# Side-chain swaps in a minibinder against a DUF2188 protein

A tryptophan on an exposed strand marks the binding site of the target, a DUF2188 domain-containing protein from a Candidatus Competibacteraceae bacterium. Beside it lies a hydrophobic surface bordered by charged residues. All structures and binding outcomes here are computed predictions, not measurements.

Target sequence: MKTFEQQYPNLTAWIRMYDGWIAIGRDEMSHSLVRVLSPGGLVWESRKTYKSIDDALADADRAVAAEVATY

Starting 79-residue minibinder: MEIRPIEGGFEIILDNGRRIIPYLDEPPEFDSEEEFKERGVPVELSVEDLLELIEVAVKAGKEIIIRLPDDDIYIAIVR

Here is the predicted structure of the unmutated complex.
Amino acid sequence: MKTFEQQYPNLTAWIRMYDGWIAIGRDEMSHSLVRVLSPGGLVWESRKTYKSIDDALADADRAVAAEVATY
Amino acid sequence: MEIRPIEGGFEIILDNGRRIIPYLDEPPEFDSEEEFKERGVPVELSVEDLLELIEVAVKAGKEIIIRLPDDDIYIAIVR
Repeated sequence: MKTFEQQYPNLTAWIRMYDGWIAIGRDEMSHSLVRVLSPGGLVWESRKTYKSIDDALADADRAVAAEVATY
Repeated sequence: MEIRPIEGGFEIILDNGRRIIPYLDEPPEFDSEEEFKERGVPVELSVEDLLELIEVAVKAGKEIIIRLPDDDIYIAIVR
């Protein structure tokens, strides 16, 4: 059994260590499927169409890794 | 995990037999961790089960929020 933490370690770290959250799906103000948020606002949002939710979350995981690397 | 449609949303039946009905009217307040824990789905489920839940909710036009209320990560479905 693979867990969310094992599959998306950077998203997990975003939530646990950086007081962040992930939004997926419908949003009245945005057409993005996945959004990465902090108390300071939107940090990243997806810009493409994905074949699966896994692909979308993997893309967000990489984006968080890149964002956190500048901290 | 089983995901069943019900009036107004979804019923989630965990492998241990627990039943969860996600919050459907408004999201829990972010600083109210107790409601998140009562309404949220714990992320210790397999990632395959979580992805199935997310896909079903997205196809139904819902929004999923993934956030840490305390020590554990919970997933909630919002309008």

The binder's helix 2 initially rests against target Phe4, Ile24 and Ile53, while its strand 4 forms backbone hydrogen bonds with target Ile22 and Ile24. Each variant is made from, and compared with, the parent sequence, meaning the best binder design so far.

## Helix 2 and its surroundings

L45I+L50D sends predicted binding sharply downward. In the parent sequence, loop residue Leu45 grazes target Thr3, and Leu50 of helix 2 lies against target Phe4. The variant cannot be placed reliably on the target, so its contacts are unknown. Burying a carboxylate against an aromatic ring is a plausible cause, although the swaps are not separated. Neither is kept.

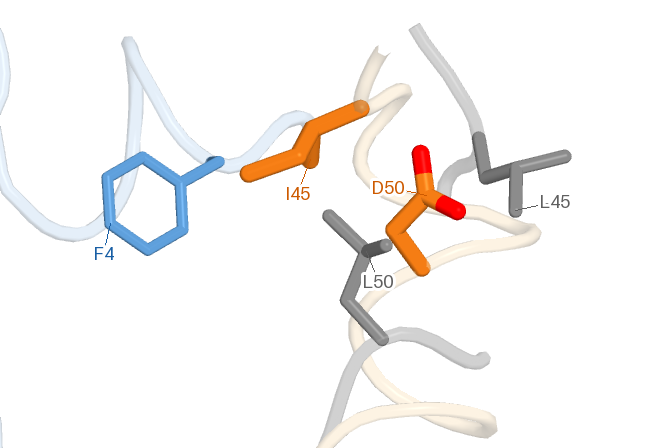
L45I+L50D laid onto the parent's pose near target Phe4, with old side chains gray, new ones orange and target residues blue. Each close-up shows one of several predicted models, with close polar atoms joined by dashes; some don't hold up in repeat predictions, and the text doesn't count them.

Introduced into the parent sequence, L51N+I73M impairs modelled binding. On helix 2, Asn51 still touches target Ile53 but replaces leucine's packing against target Asp54 with a hydrogen bond. On strand 5, Met73 loses isoleucine's hold on target Ile15 and Arg16. Binder Val47 also parts from target Phe4 and Tyr8. The lost packing probably outweighs the new bond, and both swaps are dropped.

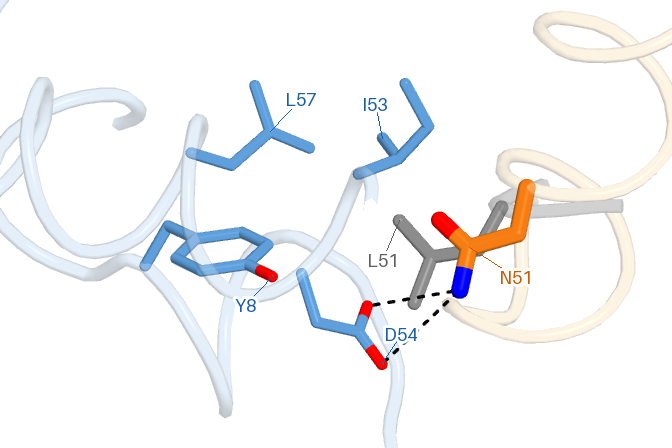
L51N with target Tyr8, Ile53, Asp54 and Leu57.

## Strands 4 and 5

As far as predicted binding goes, L68K+P69V is beneficial. On strand 4, Leu68 rests against target Ile15 and Arg16, whereas Lys68 hydrogen-bonds to the Arg16 backbone and forms a salt bridge with target Asp19. Neighbouring position 69 makes no lasting target contact before or after. Lysine may suit this polar rim, or valine may suit the strand better than proline does. Both swaps enter the parent sequence.

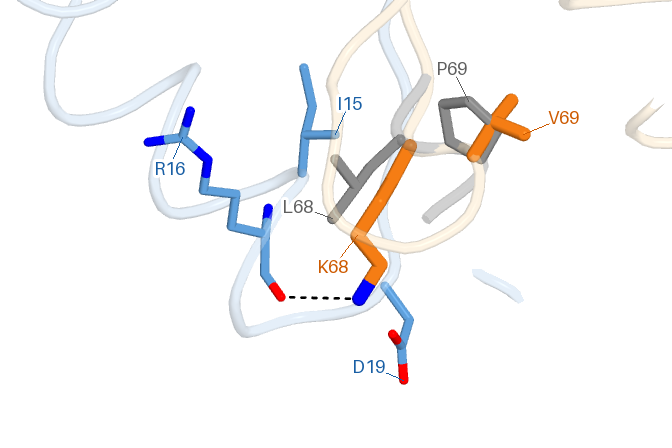
L68K+P69V with target Ile15, Arg16 and Asp19.

I73L moves predicted binding in neither direction. Leu73 retains the strand 5 contacts with target Thr12, Ile15 and Arg16 and also reaches Phe4, while binder Val58 meets target Ile24. This patch appears to accept either branched hydrophobic side chain. Ile73 stays.

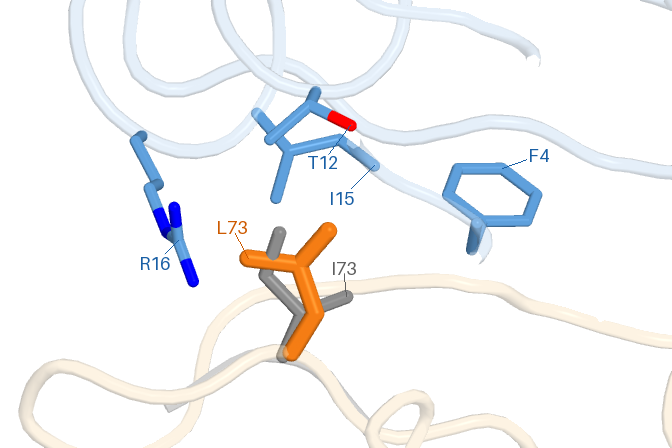
I73L with target Phe4, Thr12, Ile15 and Arg16.

Swapped into the parent sequence, E55L+R67Y leaves computed binding about the same. On helix 2, Leu55 settles against target Ile53, which glutamate only brushes. On strand 4, Tyr67 skims target Ile15 and Trp21 much as arginine does. Binder Ile66 gains contact with target Ile24, but binder Lys62 loses its backbone hydrogen bond to target Arg26. These changes may offset one another, and neither swap is retained.

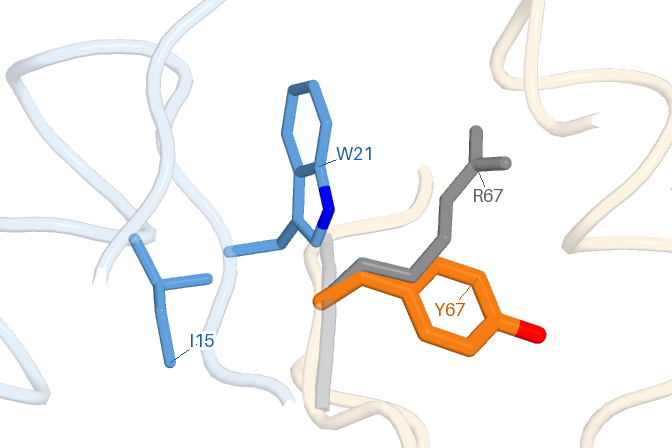
R67Y with target Ile15 and Trp21.

## The loop before helix 2

For modelled binding, L45M is favorable. Leu45 lightly touches target Thr3, and Met45 is just as marginal against target Met1, while binder Ile66 loses contact with target Phe4. The contacts do not explain the gain. Met45 is carried forward.

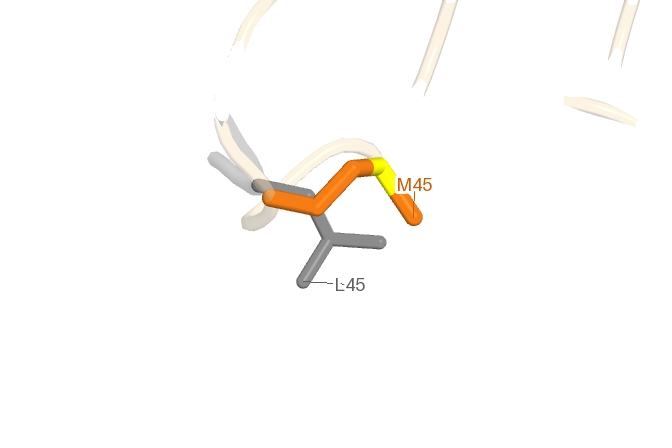
L45M, with no target residue close enough to be drawn.

## Strand 4 and adjoining contacts

I64V+K68L shifts predicted binding neither up nor down. Val64 preserves the backbone hydrogen bond with target Ile24 but gives up packing against it. Leu68 still touches target Arg16 but loses the hydrogen bond there, along with the Ile15 contact and Asp19 salt bridge. New contacts may compensate: binder Val47 meets target Tyr8, binder Ile66 meets target Phe4, and binder Asp71 gains a backbone hydrogen bond with target Arg16. The salt bridge thus seems dispensable here. The parent sequence stands.

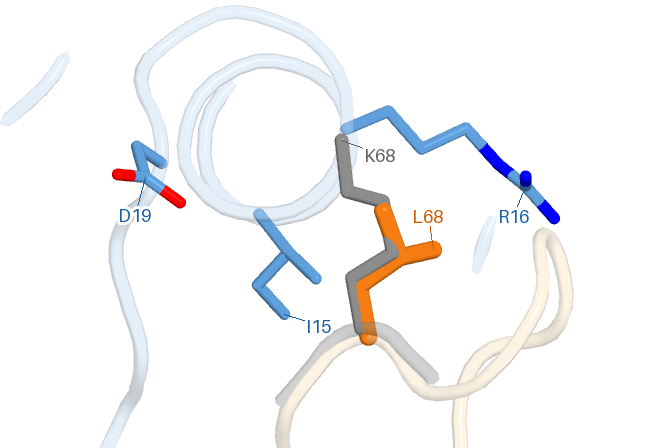
K68L with target Ile15, Arg16 and Asp19.

Placed in the parent sequence, K68R does not appreciably alter expected binding. Arginine keeps the packing against target Ile15 and Arg16 and the salt bridge with Asp19, but lacks the hydrogen bond to the Arg16 backbone. One long, positive side chain apparently substitutes for the other. Lys68 remains.

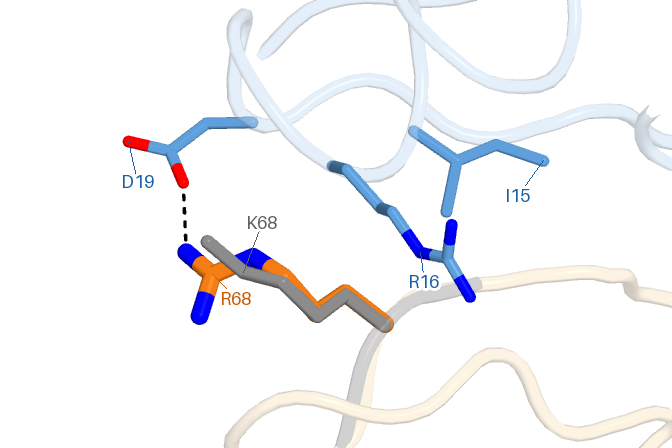
K68R with target Ile15, Arg16 and Asp19.

In terms of predicted binding, I65R is neutral. Ile65 on strand 4 sits against target Ala23, whereas Arg65 only skirts target Trp21, Ile22 and Ala23. That small hydrophobic contact seems to contribute little. The swap is not adopted.

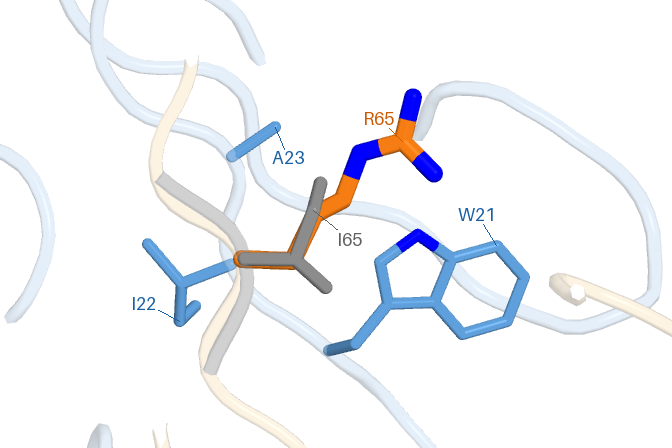
I65R with target Trp21, Ile22 and Ala23.

V58T+I64V moves computed binding upward. Thr58 on helix 2 covers target Ile24 and Gly25 as valine does, and Val64 keeps both the packing and the backbone hydrogen bond with target Ile24. Binder Lys62 loses its backbone bond to target Arg26. A more polar residue at 58 or a smaller one at 64 may fit better beside the target backbone, but the contacts show no clear cause. Both swaps join the parent sequence.

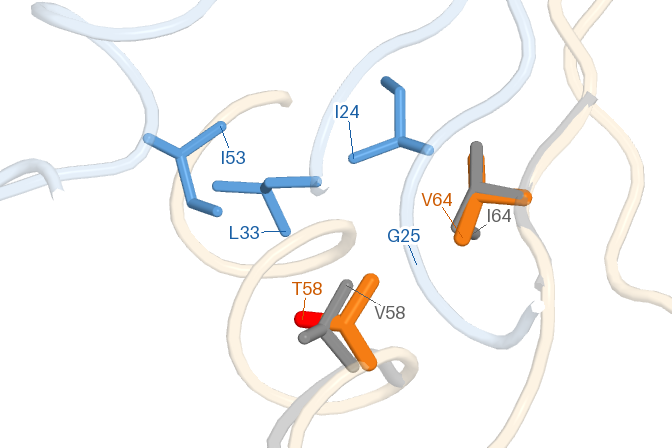
V58T+I64V with target Ile24, Gly25, Leu33 and Ile53.

Swapped into this new parent sequence, R67V weakens predicted binding. Both arginine and valine contact target Trp21 from strand 4, but other contacts shift. Binder Thr58, Lys68 and Ile73 lose packing against target Gly25, Arg16 and Phe4, respectively, while binder Glu63 gains target Ala23 and binder Ile66 gains target Phe4 and Ile22. Since tyrosine is tolerated in an earlier pair, the position may prefer a side chain longer than valine, charged or not. Arg67 stays.

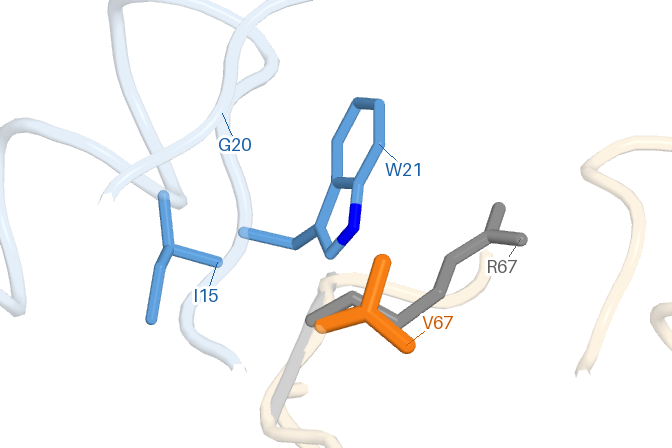
R67V with target Ile15, Gly20 and Trp21.

As far as modelled binding goes, F30L+K68L is detrimental. Loop residue Phe30 lies against target Asp19, Trp21 and Pro39, whereas Leu30 finds no stable contact. Leu68 again retains only its packing against target Arg16. Binder Asp71 gains a backbone hydrogen bond with that arginine, but binder Ile66 loses target Ile15 and binder Ile73 loses target Phe4 and Thr12. Because K68L is tolerated alongside I64V, the missing aromatic ring is the likelier cause, though it is not tested alone. Both swaps are discarded.

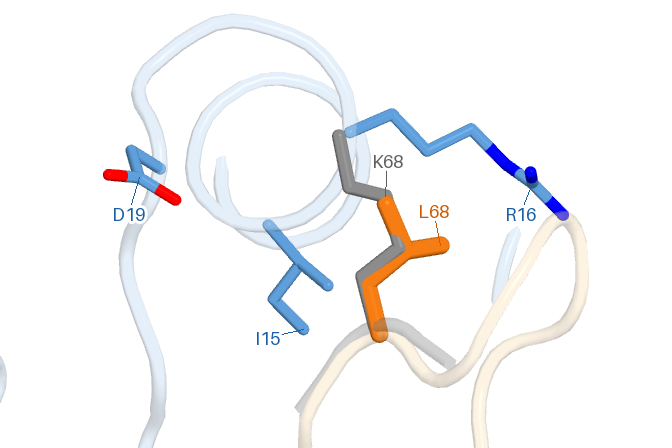
K68L with target Ile15, Arg16 and Asp19.

E63S+R67K leaves predicted binding level. On strand 4, Ser63 exchanges the salt bridge with target Arg35 for contact with Gly25, and Lys67 lies against target Trp21 as arginine does, consistent with a preference for length there. Binder Thr58 loses target Gly25, and binder Arg79 loses its backbone hydrogen bond with target Arg26, at no evident net cost. Neither swap is kept.

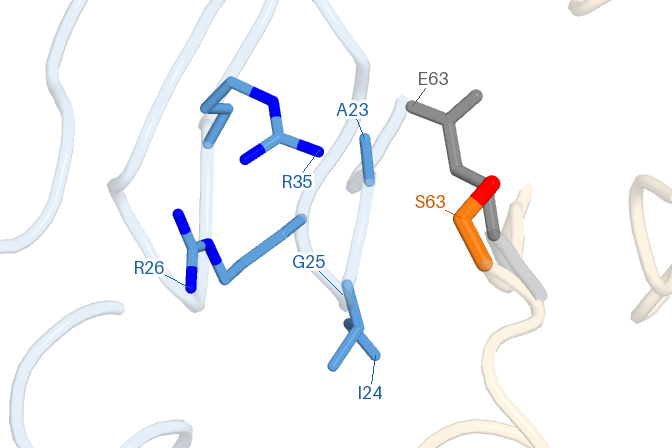
E63S with target Ala23, Ile24, Gly25, Arg26 and Arg35.

## Helix 2 together with strand 4

Added to the parent sequence, E55W+I65L impairs computed binding. Trp55 leans on target Ile53, which glutamate scarcely reaches, and Leu65 maintains the contact with target Ala23. Binder Ile66 gains target Ile24, while binder Arg79 loses its bond to target Arg26. Both positions tolerate other swaps, so tryptophan's bulk or leucine's shape may be responsible, but the contacts do not settle the matter. The pair is dropped.

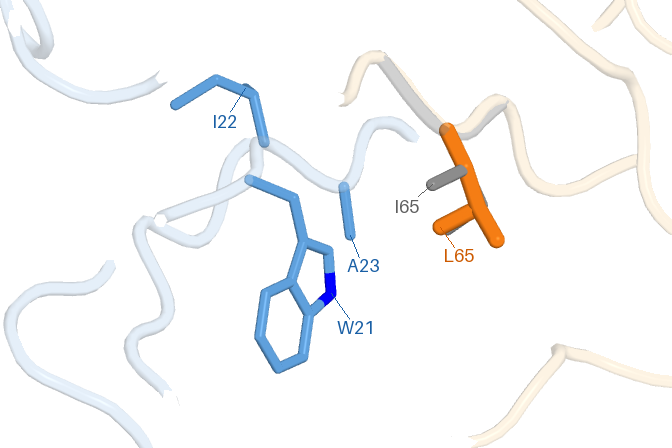
I65L with target Trp21, Ile22 and Ala23.

For expected binding, V47L+E63L is neutral. On helix 2, Leu47 keeps the backbone hydrogen bond with target Lys2 and the packing against Lys2, Thr3, Gln7 and Tyr8. It loses target Phe4, which binder Ile66 picks up. Leu63 trades the salt bridge with target Arg35 for packing against Ala23 and Arg26. The exchanges appear to balance, and the parent sequence is unchanged.

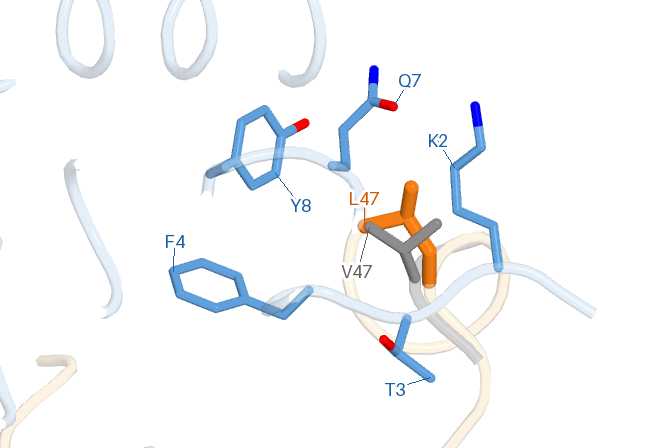
V47L with target Lys2, Thr3, Phe4, Gln7 and Tyr8.

## Around target Arg26

R79S moves predicted binding downward. Arg79, at the binder's C-terminus, makes a backbone hydrogen bond with target Arg26, whereas Ser79 has no persistent target contact. Losing the bond may contribute, but E63S+R67K loses it without penalty, so arginine may have another role. Arg79 is retained.

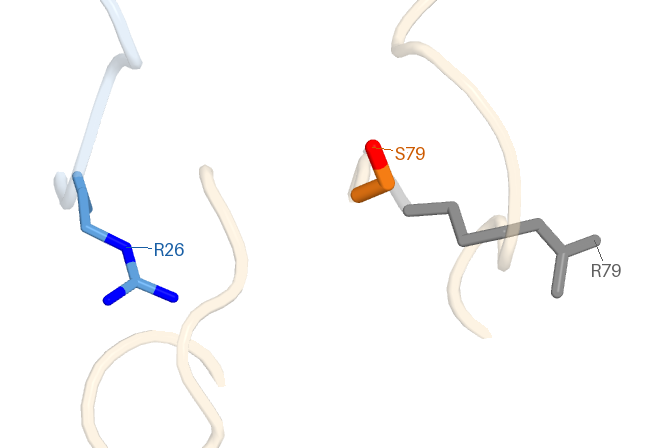
R79S with target Arg26.

Swapped into the parent sequence, K62L+E63L makes little difference to modelled binding. Loop residue Lys62 only brushes target Ile24, Gly25 and Arg26, whereas Leu62 restores the backbone hydrogen bond with Arg26. Leu63 again replaces the salt bridge to target Arg35 with packing against Ala23 and Arg26. Binder Glu29 and Val43 gain target Trp21 and Phe4, respectively, and binder Thr58 loses target Gly25. This edge seems to accept either charged or nonpolar side chains. Neither swap is adopted.

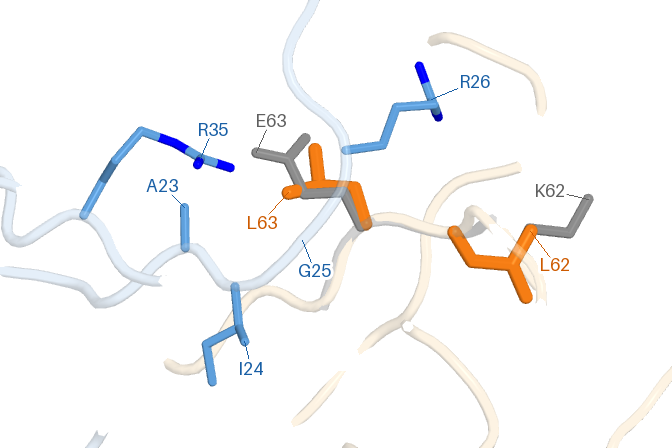
K62L+E63L with target Ala23, Ile24, Gly25, Arg26 and Arg35.

## The whole interface

The best design carries L45M+V58T+I64V+L68K+P69V. Its predicted binding is far better than that of the starting design, and its interface is modelled with confidence.

Best sequence: MEIRPIEGGFEIILDNGRRIIPYLDEPPEFDSEEEFKERGVPVEMSVEDLLELIEVATKAGKEVIIRKVDDDIYIAIVR

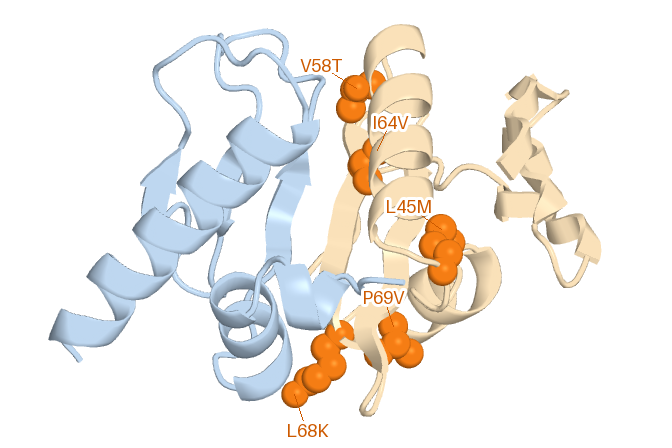
The whole complex, with the target pale blue, the binder pale orange and side chains that differ from the start as orange spheres.

The predictions favor a binder that pairs its backbone with target Ile22 and Ile24, here through Ile66 and Val64, and covers the adjacent hydrophobic surface with branched aliphatic side chains. Binder Val47 and Leu50 cover target Phe4, binder Leu51 and Ile54 cover target Ile53, and isoleucine or leucine at 73 lies over target Ile15.

Around this core, they favor binder Phe30 and a long side chain at 67 beside target Trp21, lysine or arginine at 68 near target Asp19, methionine at 45 and arginine at 79. The gains from Lys68 with Val69, and from Thr58 with Val64, are established only as pairs. Binder positions 62 and 63 appear permissive, and extra contacts alone do not ensure better predicted binding.

The predictions disfavor valine at 67 and serine at 79. With less certainty, because the swaps come in pairs, they also disfavor charged or polar residues at 50 and 51, methionine at 73, loss of the ring at 30, and tryptophan at 55 combined with leucine at 65.